# Fitting a nanobody to a CbiX/SirB domain

This site asks a binder to satisfy mixed chemistry in a small space. Arginines and acidic residues lie beside a nonpolar stretch of isoleucine, cysteine and proline, so charges need suitable partners while the greasy surface needs covering. The target is a CbiX/SirB N-terminal domain-containing protein from a Leptospiraceae bacterium.

Target sequence: MRSNRGFILLDHGSRRAEANAVVEAVAGEIQNRRPDLSVAWAHLEICPPDLRSVVANMAEDGKREIIVHPFMLAPGKHAARDIPGLVATLESEYPQISFRVTAPIGAHPDLATIVLDRAKV

Starting nanobody: QVQLQESGGGLVQPGGSLRLSCAASGSTSSIEYMGWYRQVPGKERELVATISIIGSTYFADSARGRFTISRGNAKNTVYLQMNNLKPEDTAVYYCWSRDSDSDDGPTWGQGTQVTVSS

Every structure and outcome here is a computed prediction, with no lab measurement behind it. Numbering runs sequentially along each chain, without an antibody scheme. Swapped residues always belong to the binder, and their contact partners to the target. Each mutant is built on and compared with the best design so far, the template.

## CDR1 and CDR2 along the target's helices

The first mutant changes glutamate 32 to tryptophan and threonine 57 to methionine. Glu32 rests on the target's Arg16 and hydrogen bonds to the Ala17 backbone, while Thr57 grazes Glu24 and Trp41. Binding is expected to decrease, and no reliable pose emerges. Losing an acid beside an arginine may be the cost, though either swap could be responsible.

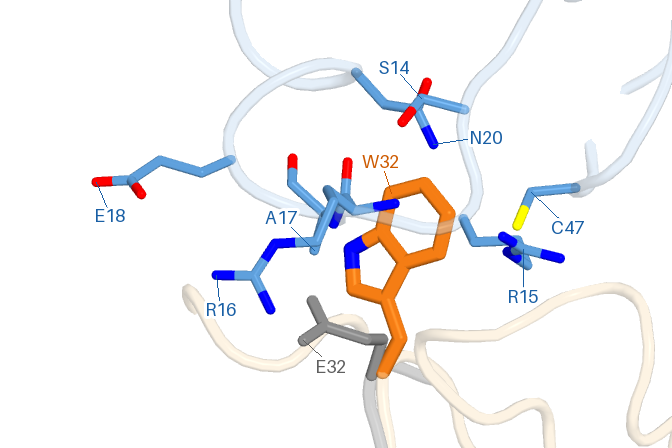
Glutamate 32 to tryptophan, overlaid on the template's pose near Arg16 and Ala17, with the old side chain gray, the new one orange and target residues blue. Dashes in these pictures mark polar contacts in a single prediction; the discussion ignores those that don't recur across predictions.

Next come isoleucine 53 to valine and isoleucine 54 to leucine. Ile53 just brushes Ala17, and Ile54 lies against Ala17 and Glu18. The target is predicted to be bound better, and this becomes the template. Val53 remains peripheral and Leu54 sits on Ala17, so the contacts offer no clear explanation.

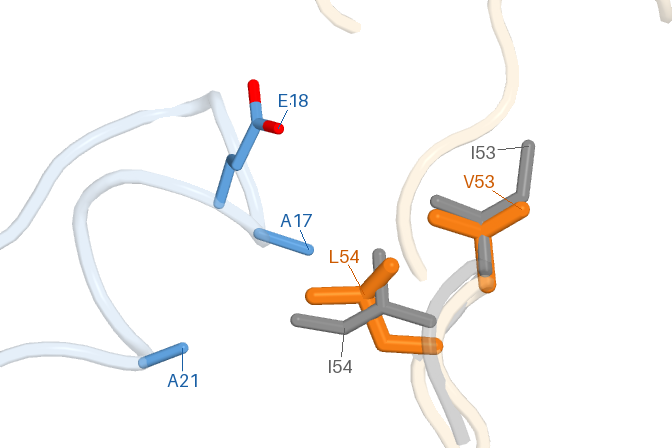
Isoleucine 53 to valine and isoleucine 54 to leucine, beside Ala17, Glu18 and Ala21.

Serine 56 to aspartate is paired with tyrosine 58 to leucine. Ser56 hydrogen bonds to Glu24, while Tyr58 covers Pro49 and hydrogen bonds to Asn57. Modelled binding is badly impaired, with no trustworthy pose. Aspartate would face another acid, and leucine lacks a flat ring to lay on proline.

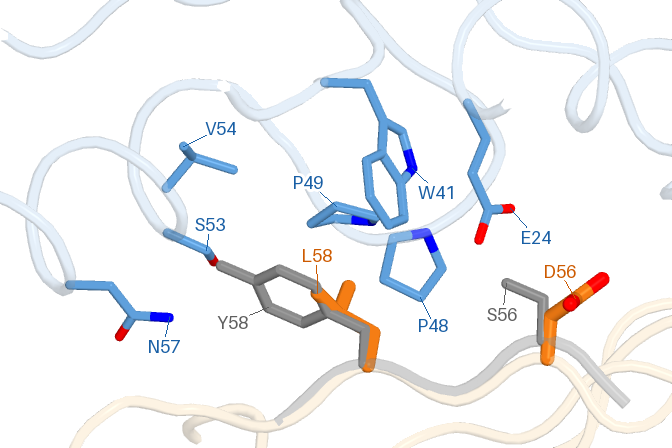
Serine 56 to aspartate and tyrosine 58 to leucine, overlaid on the template's pose near Glu24, Pro49 and Asn57.

Tyrosine 58 to methionine, with aspartate 99 to asparagine, again replaces the ring on Pro49 and also changes a CDR3 residue that skims Arg15. The pair is predicted to impair binding severely, and placement becomes uncertain. A flexible chain may substitute poorly for the ring, but the lost charge could matter too.

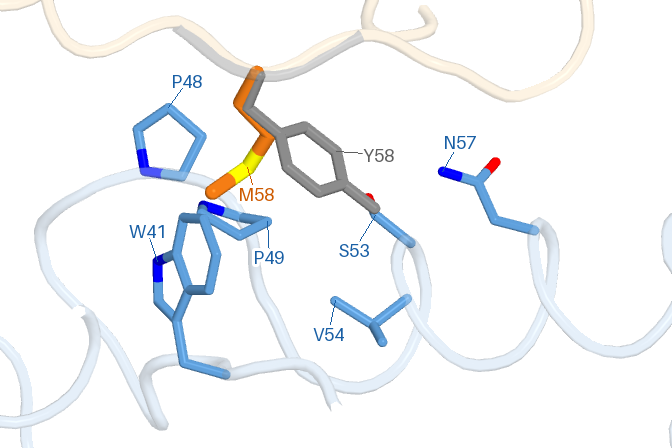
Tyrosine 58 to methionine, overlaid on the template's pose near Pro49, Val54 and Asn57.

## Around the target's arginine and proline loops

Tyrosine 33 to lysine replaces a ring that contacts Ala17 and Cys47 and hydrogen bonds to Asn20. This renders the binder far less potent in the prediction, without a dependable pose. As a lone swap, it shows that position 33 matters, probably because tyrosine provides both broad packing and a well-placed hydroxyl.

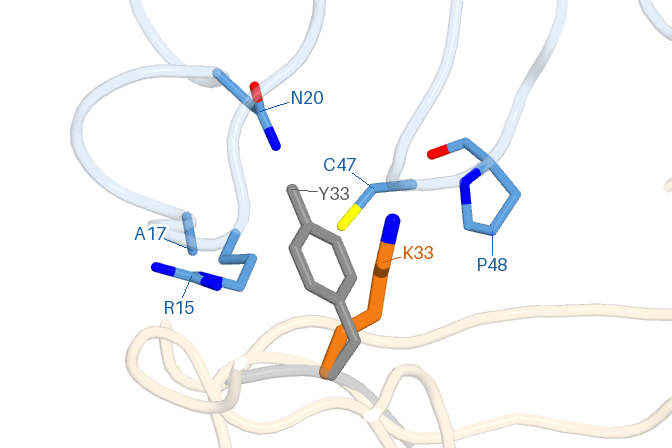
Tyrosine 33 to lysine, overlaid on the template's pose near Ala17, Asn20 and Cys47.

The next mutant combines threonine 50 to lysine with aspartate 99 to glutamate. Thr50 sits against Pro48, and Asp99 is at the edge of Arg15. The modelled interaction loses much of its strength, and the pose is unresolved. A long, charged chain against proline is the likelier problem, although the swaps are not separated.

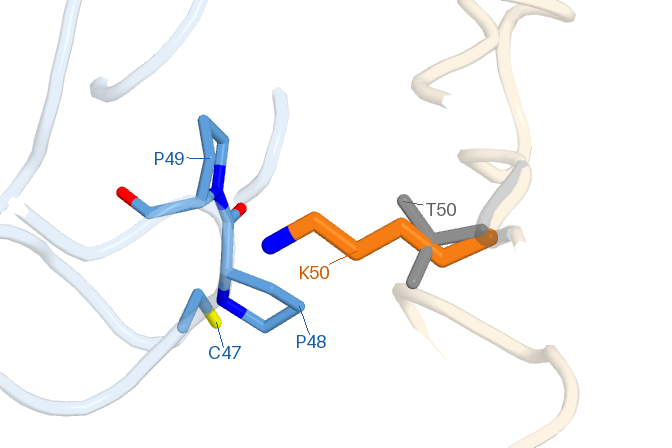
Threonine 50 to lysine, overlaid on the template's pose beside Cys47, Pro48 and Pro49.

Now take glutamate 32 to aspartate with tyrosine 58 to phenylalanine. Glu32 meets Arg16 and the Ala17 backbone, and Tyr58 meets Pro49 and Asn57. Binding is expected to increase, and both swaps enter the template.

Asp32 keeps the backbone hydrogen bond and now nestles against Ala17. Phe58 gives up the bond to Asn57 but covers Pro49, Ser53 and Val54. Elsewhere, the binder's Arg64 reaches the Asn57 backbone, its Ser100 settles against Arg15, and its Asp61 no longer sits close to the target's like-charged Asp61. The interface seems to seat itself better overall, and neither swap can take sole credit.

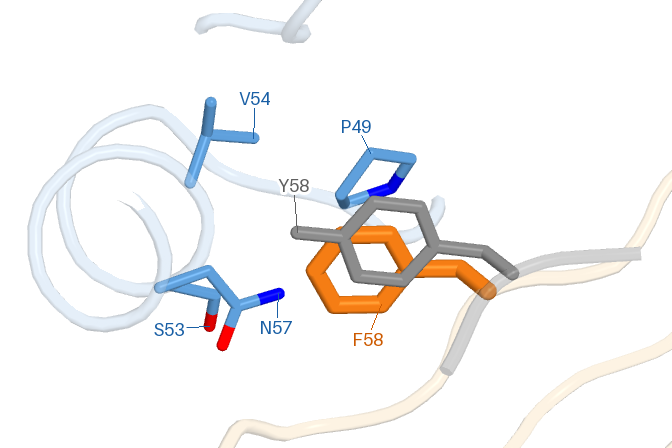
Tyrosine 58 to phenylalanine, with Pro49, Ser53, Val54 and Asn57.

Aspartate 32 to tyrosine and phenylalanine 58 to tyrosine alter those same contacts, at Ala17 and at the Pro49 patch. The target is predicted to be bound far worse, with no convincing pose. Earlier templates accommodate Tyr58, so suspicion falls mainly on the ring at 32.

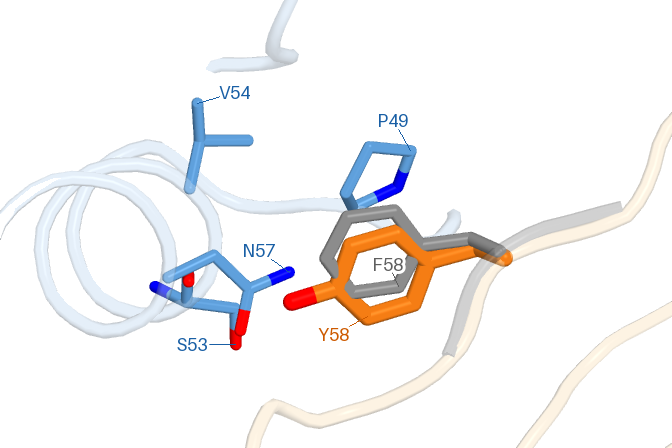
Phenylalanine 58 to tyrosine, overlaid on the template's pose near Pro49, Ser53 and Val54.

## The contacts on either side of the target's Ala17

Leucine 54 to phenylalanine comes with serine 100 to asparagine. In this template, Leu54 lies on Ala17 and Glu18, while Ser100 touches Arg15 and Arg16 and makes a backbone hydrogen bond to Arg15. Predicted binding is essentially unchanged, so the template stays. Phe54 covers the same residues, and Asn100 keeps the Arg16 contact and the backbone bond, which needs no particular side chain.

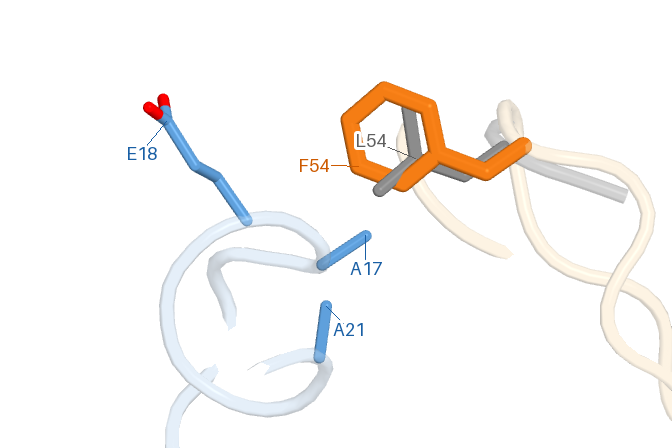
Leucine 54 to phenylalanine, beside Ala17, Glu18 and Ala21.

Aspartate 32 to phenylalanine, made alone, replaces the acid bonded to the Ala17 backbone. It is predicted to impair binding greatly, and the complex has no credible pose. Phenylalanine's side chain cannot hydrogen bond and adds bulk, which suggests that the earlier rings at 32 are liabilities too.

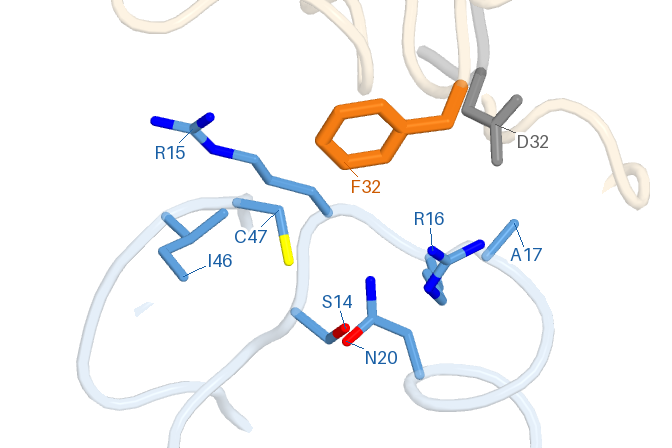
Aspartate 32 to phenylalanine, near Arg15, Arg16 and Ala17.

Leucine 54 to tryptophan is combined with tryptophan 96 to tyrosine. Leu54 covers Ala17 and Glu18, and Trp96 leans on Pro48. The pair renders the binder much less potent in the model, leaving its position unclear. Since phenylalanine fits at 54, a ring as such is unlikely to be the trouble. Tryptophan may be too large there, or Pro48 may need the broader ring at 96.

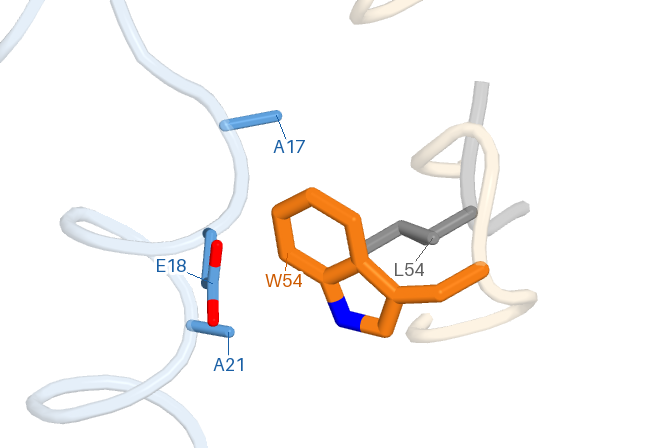
Leucine 54 to tryptophan, beside Ala17, Glu18 and Ala21.

Tyrosine 33 to threonine and threonine 50 to methionine change the contacts with Ala17, Asn20 and Cys47, and with Pro48, respectively. The computed interaction weakens sharply and yields no reliable pose. Threonine is probably too short to span what tyrosine does, and methionine may crowd the proline.

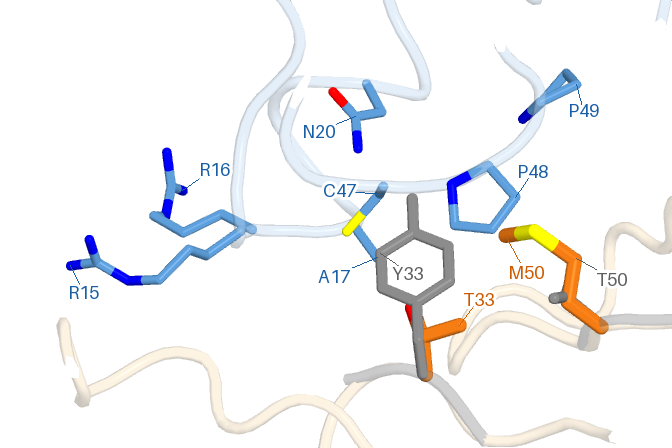
Tyrosine 33 to threonine and threonine 50 to methionine, overlaid on the template's pose near Asn20, Cys47 and Pro48.

## Along the CDR2 hairpin

Phenylalanine 59 to asparagine changes a residue whose backbone hydrogen bonds to Asn57. Binding is expected to decrease steeply, with the pose in doubt. The contacts do not explain this, since asparagine has the same backbone. The ring may instead support the nanobody's own structure.

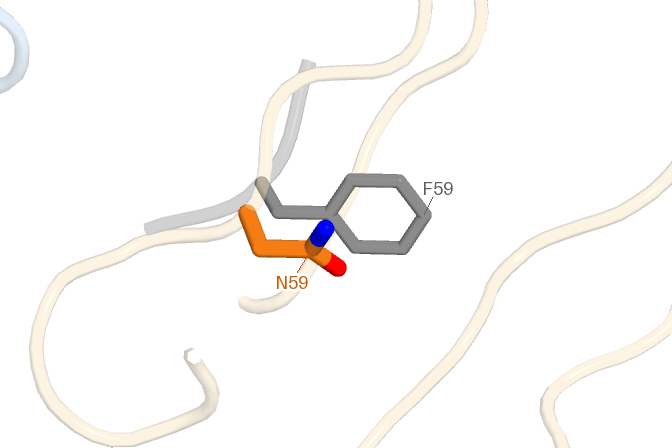
Phenylalanine 59 to asparagine, with no target residue close enough to be drawn.

Threonine 50 to leucine, with aspartate 101 to serine, changes the contact on Pro48 and an acid that grazes Arg15. The target is predicted to be bound far worse, and no firm pose appears. Lysine, methionine and leucine are all larger than threonine, hinting at limited room at 50, but each comes with a second swap.

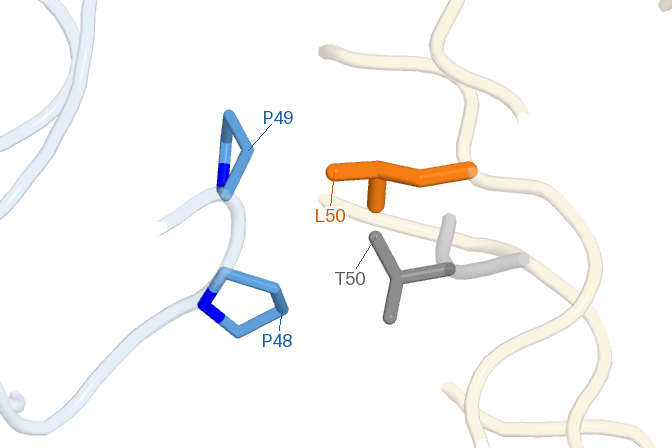
Threonine 50 to leucine, against Pro48 and Pro49.

Serine 52 to arginine replaces a small residue in glancing contact with Ala17. Predicted binding is heavily impaired, without a trustworthy pose. Serine's slight contact may conceal a tight space that arginine cannot fit.

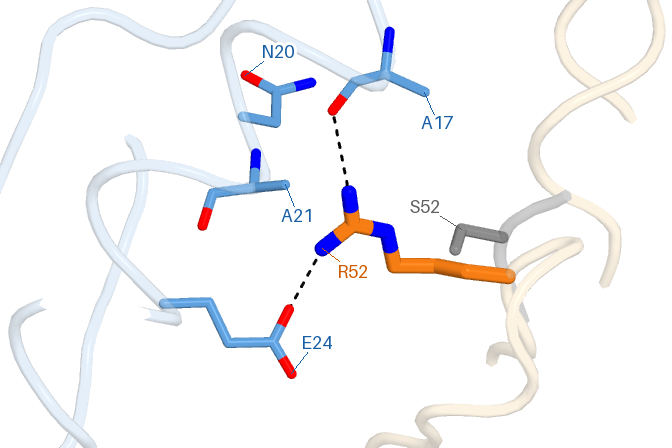
Serine 52 to arginine, near Ala17, Asn20, Ala21 and Glu24.

## All three CDRs at the target's surface

Aspartate 32 to asparagine and tyrosine 33 to tryptophan alter the bond to the Ala17 backbone and the ring spanning Ala17, Asn20 and Cys47. Together they are predicted to impair binding drastically, and the pose is unresolved. Both look conservative, yet one removes a charge and the other trades a hydroxyl for bulk, so either could be the cause.

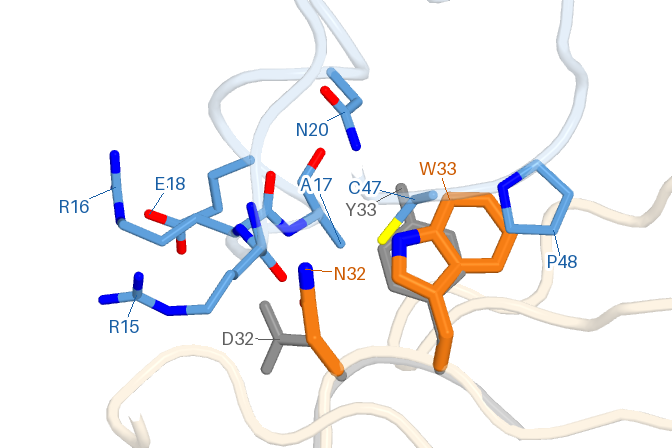
Aspartate 32 to asparagine and tyrosine 33 to tryptophan, overlaid on the template's pose near Ala17, Asn20 and Cys47.

Leucine 54 to alanine and serine 56 to tyrosine affect the cover over Ala17 and Glu18 and the hydrogen bond to Glu24. They render the binder far less potent in the prediction, with no dependable placement. Alanine may leave the helix uncovered, while tyrosine would carry its hydroxyl well beyond where serine's sits.

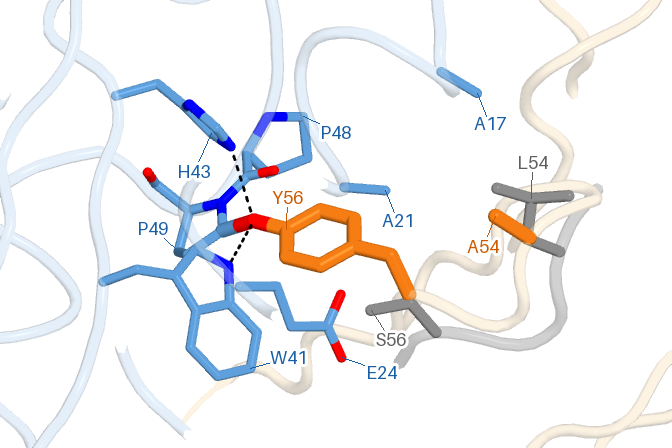
Leucine 54 to alanine and serine 56 to tyrosine, near Ala17, Ala21 and Glu24.

Arginine 98 to leucine replaces a CDR3 residue that hydrogen bonds to the Ile46 backbone and touches Cys47. The modelled interaction gains strength, and the swap is kept. Leu98 lies against Arg15, Ile46 and Cys47, while the binder's Ser100 lets go of Arg15. Nonpolar packing apparently outweighs the lost hydrogen bonds, and removing a positive charge near Arg15 may also help.

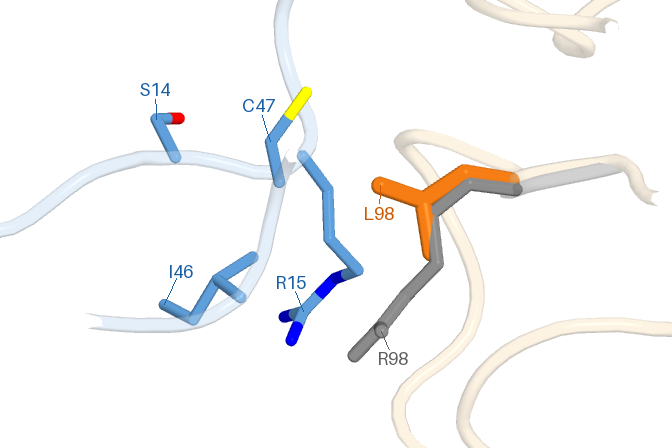
Arginine 98 to leucine, with Arg15, Ile46 and Cys47.

## What the site asks of a binder

The best design overall carries Asp32, Val53, Leu54, Phe58 and Leu98. It is predicted to bind far better than the starting nanobody, with a confidently modelled interface.

Final sequence: QVQLQESGGGLVQPGGSLRLSCAASGSTSSIDYMGWYRQVPGKERELVATISVLGSTFFADSARGRFTISRGNAKNTVYLQMNNLKPEDTAVYYCWSLDSDSDDGPTWGQGTQVTVSS

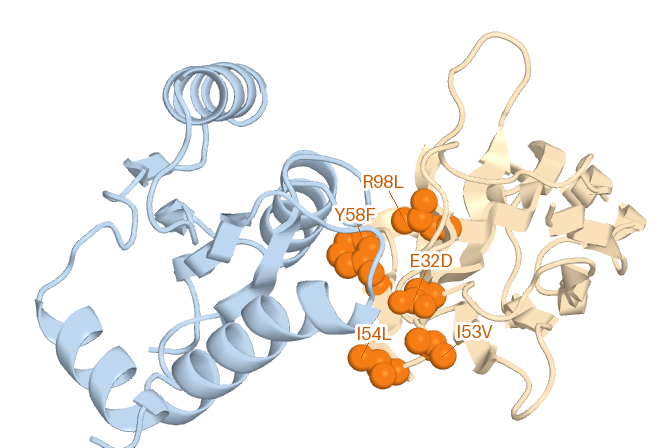
The final complex, with the target pale blue, the binder pale orange and side chains that differ from the start as orange spheres.

The predictions favor nonpolar cover for the target's Ile46 to Pro49 loop: leucine at binder position 98, tryptophan at 96, a compact threonine at 50 and a ring at 58, with phenylalanine in the best design. Against the helix beginning at Ala17, they favor an acid at 32, tyrosine at 33, a leucine- or phenylalanine-sized hydrophobe at 54, and serine at 56 to meet Glu24.

At the edges, the binder's Asp103 forms a salt bridge with the target's Arg15, and its Arg64 forms another with the target's Asp61. Neither position is varied, so their value is inferred from the model.

The clearest things to avoid, each from a lone swap, are phenylalanine at 32, lysine at 33, arginine at 52 and asparagine at 59. Paired swaps argue more tentatively against enlarging 50, putting an acid or a ring at 56, or removing the ring at 58.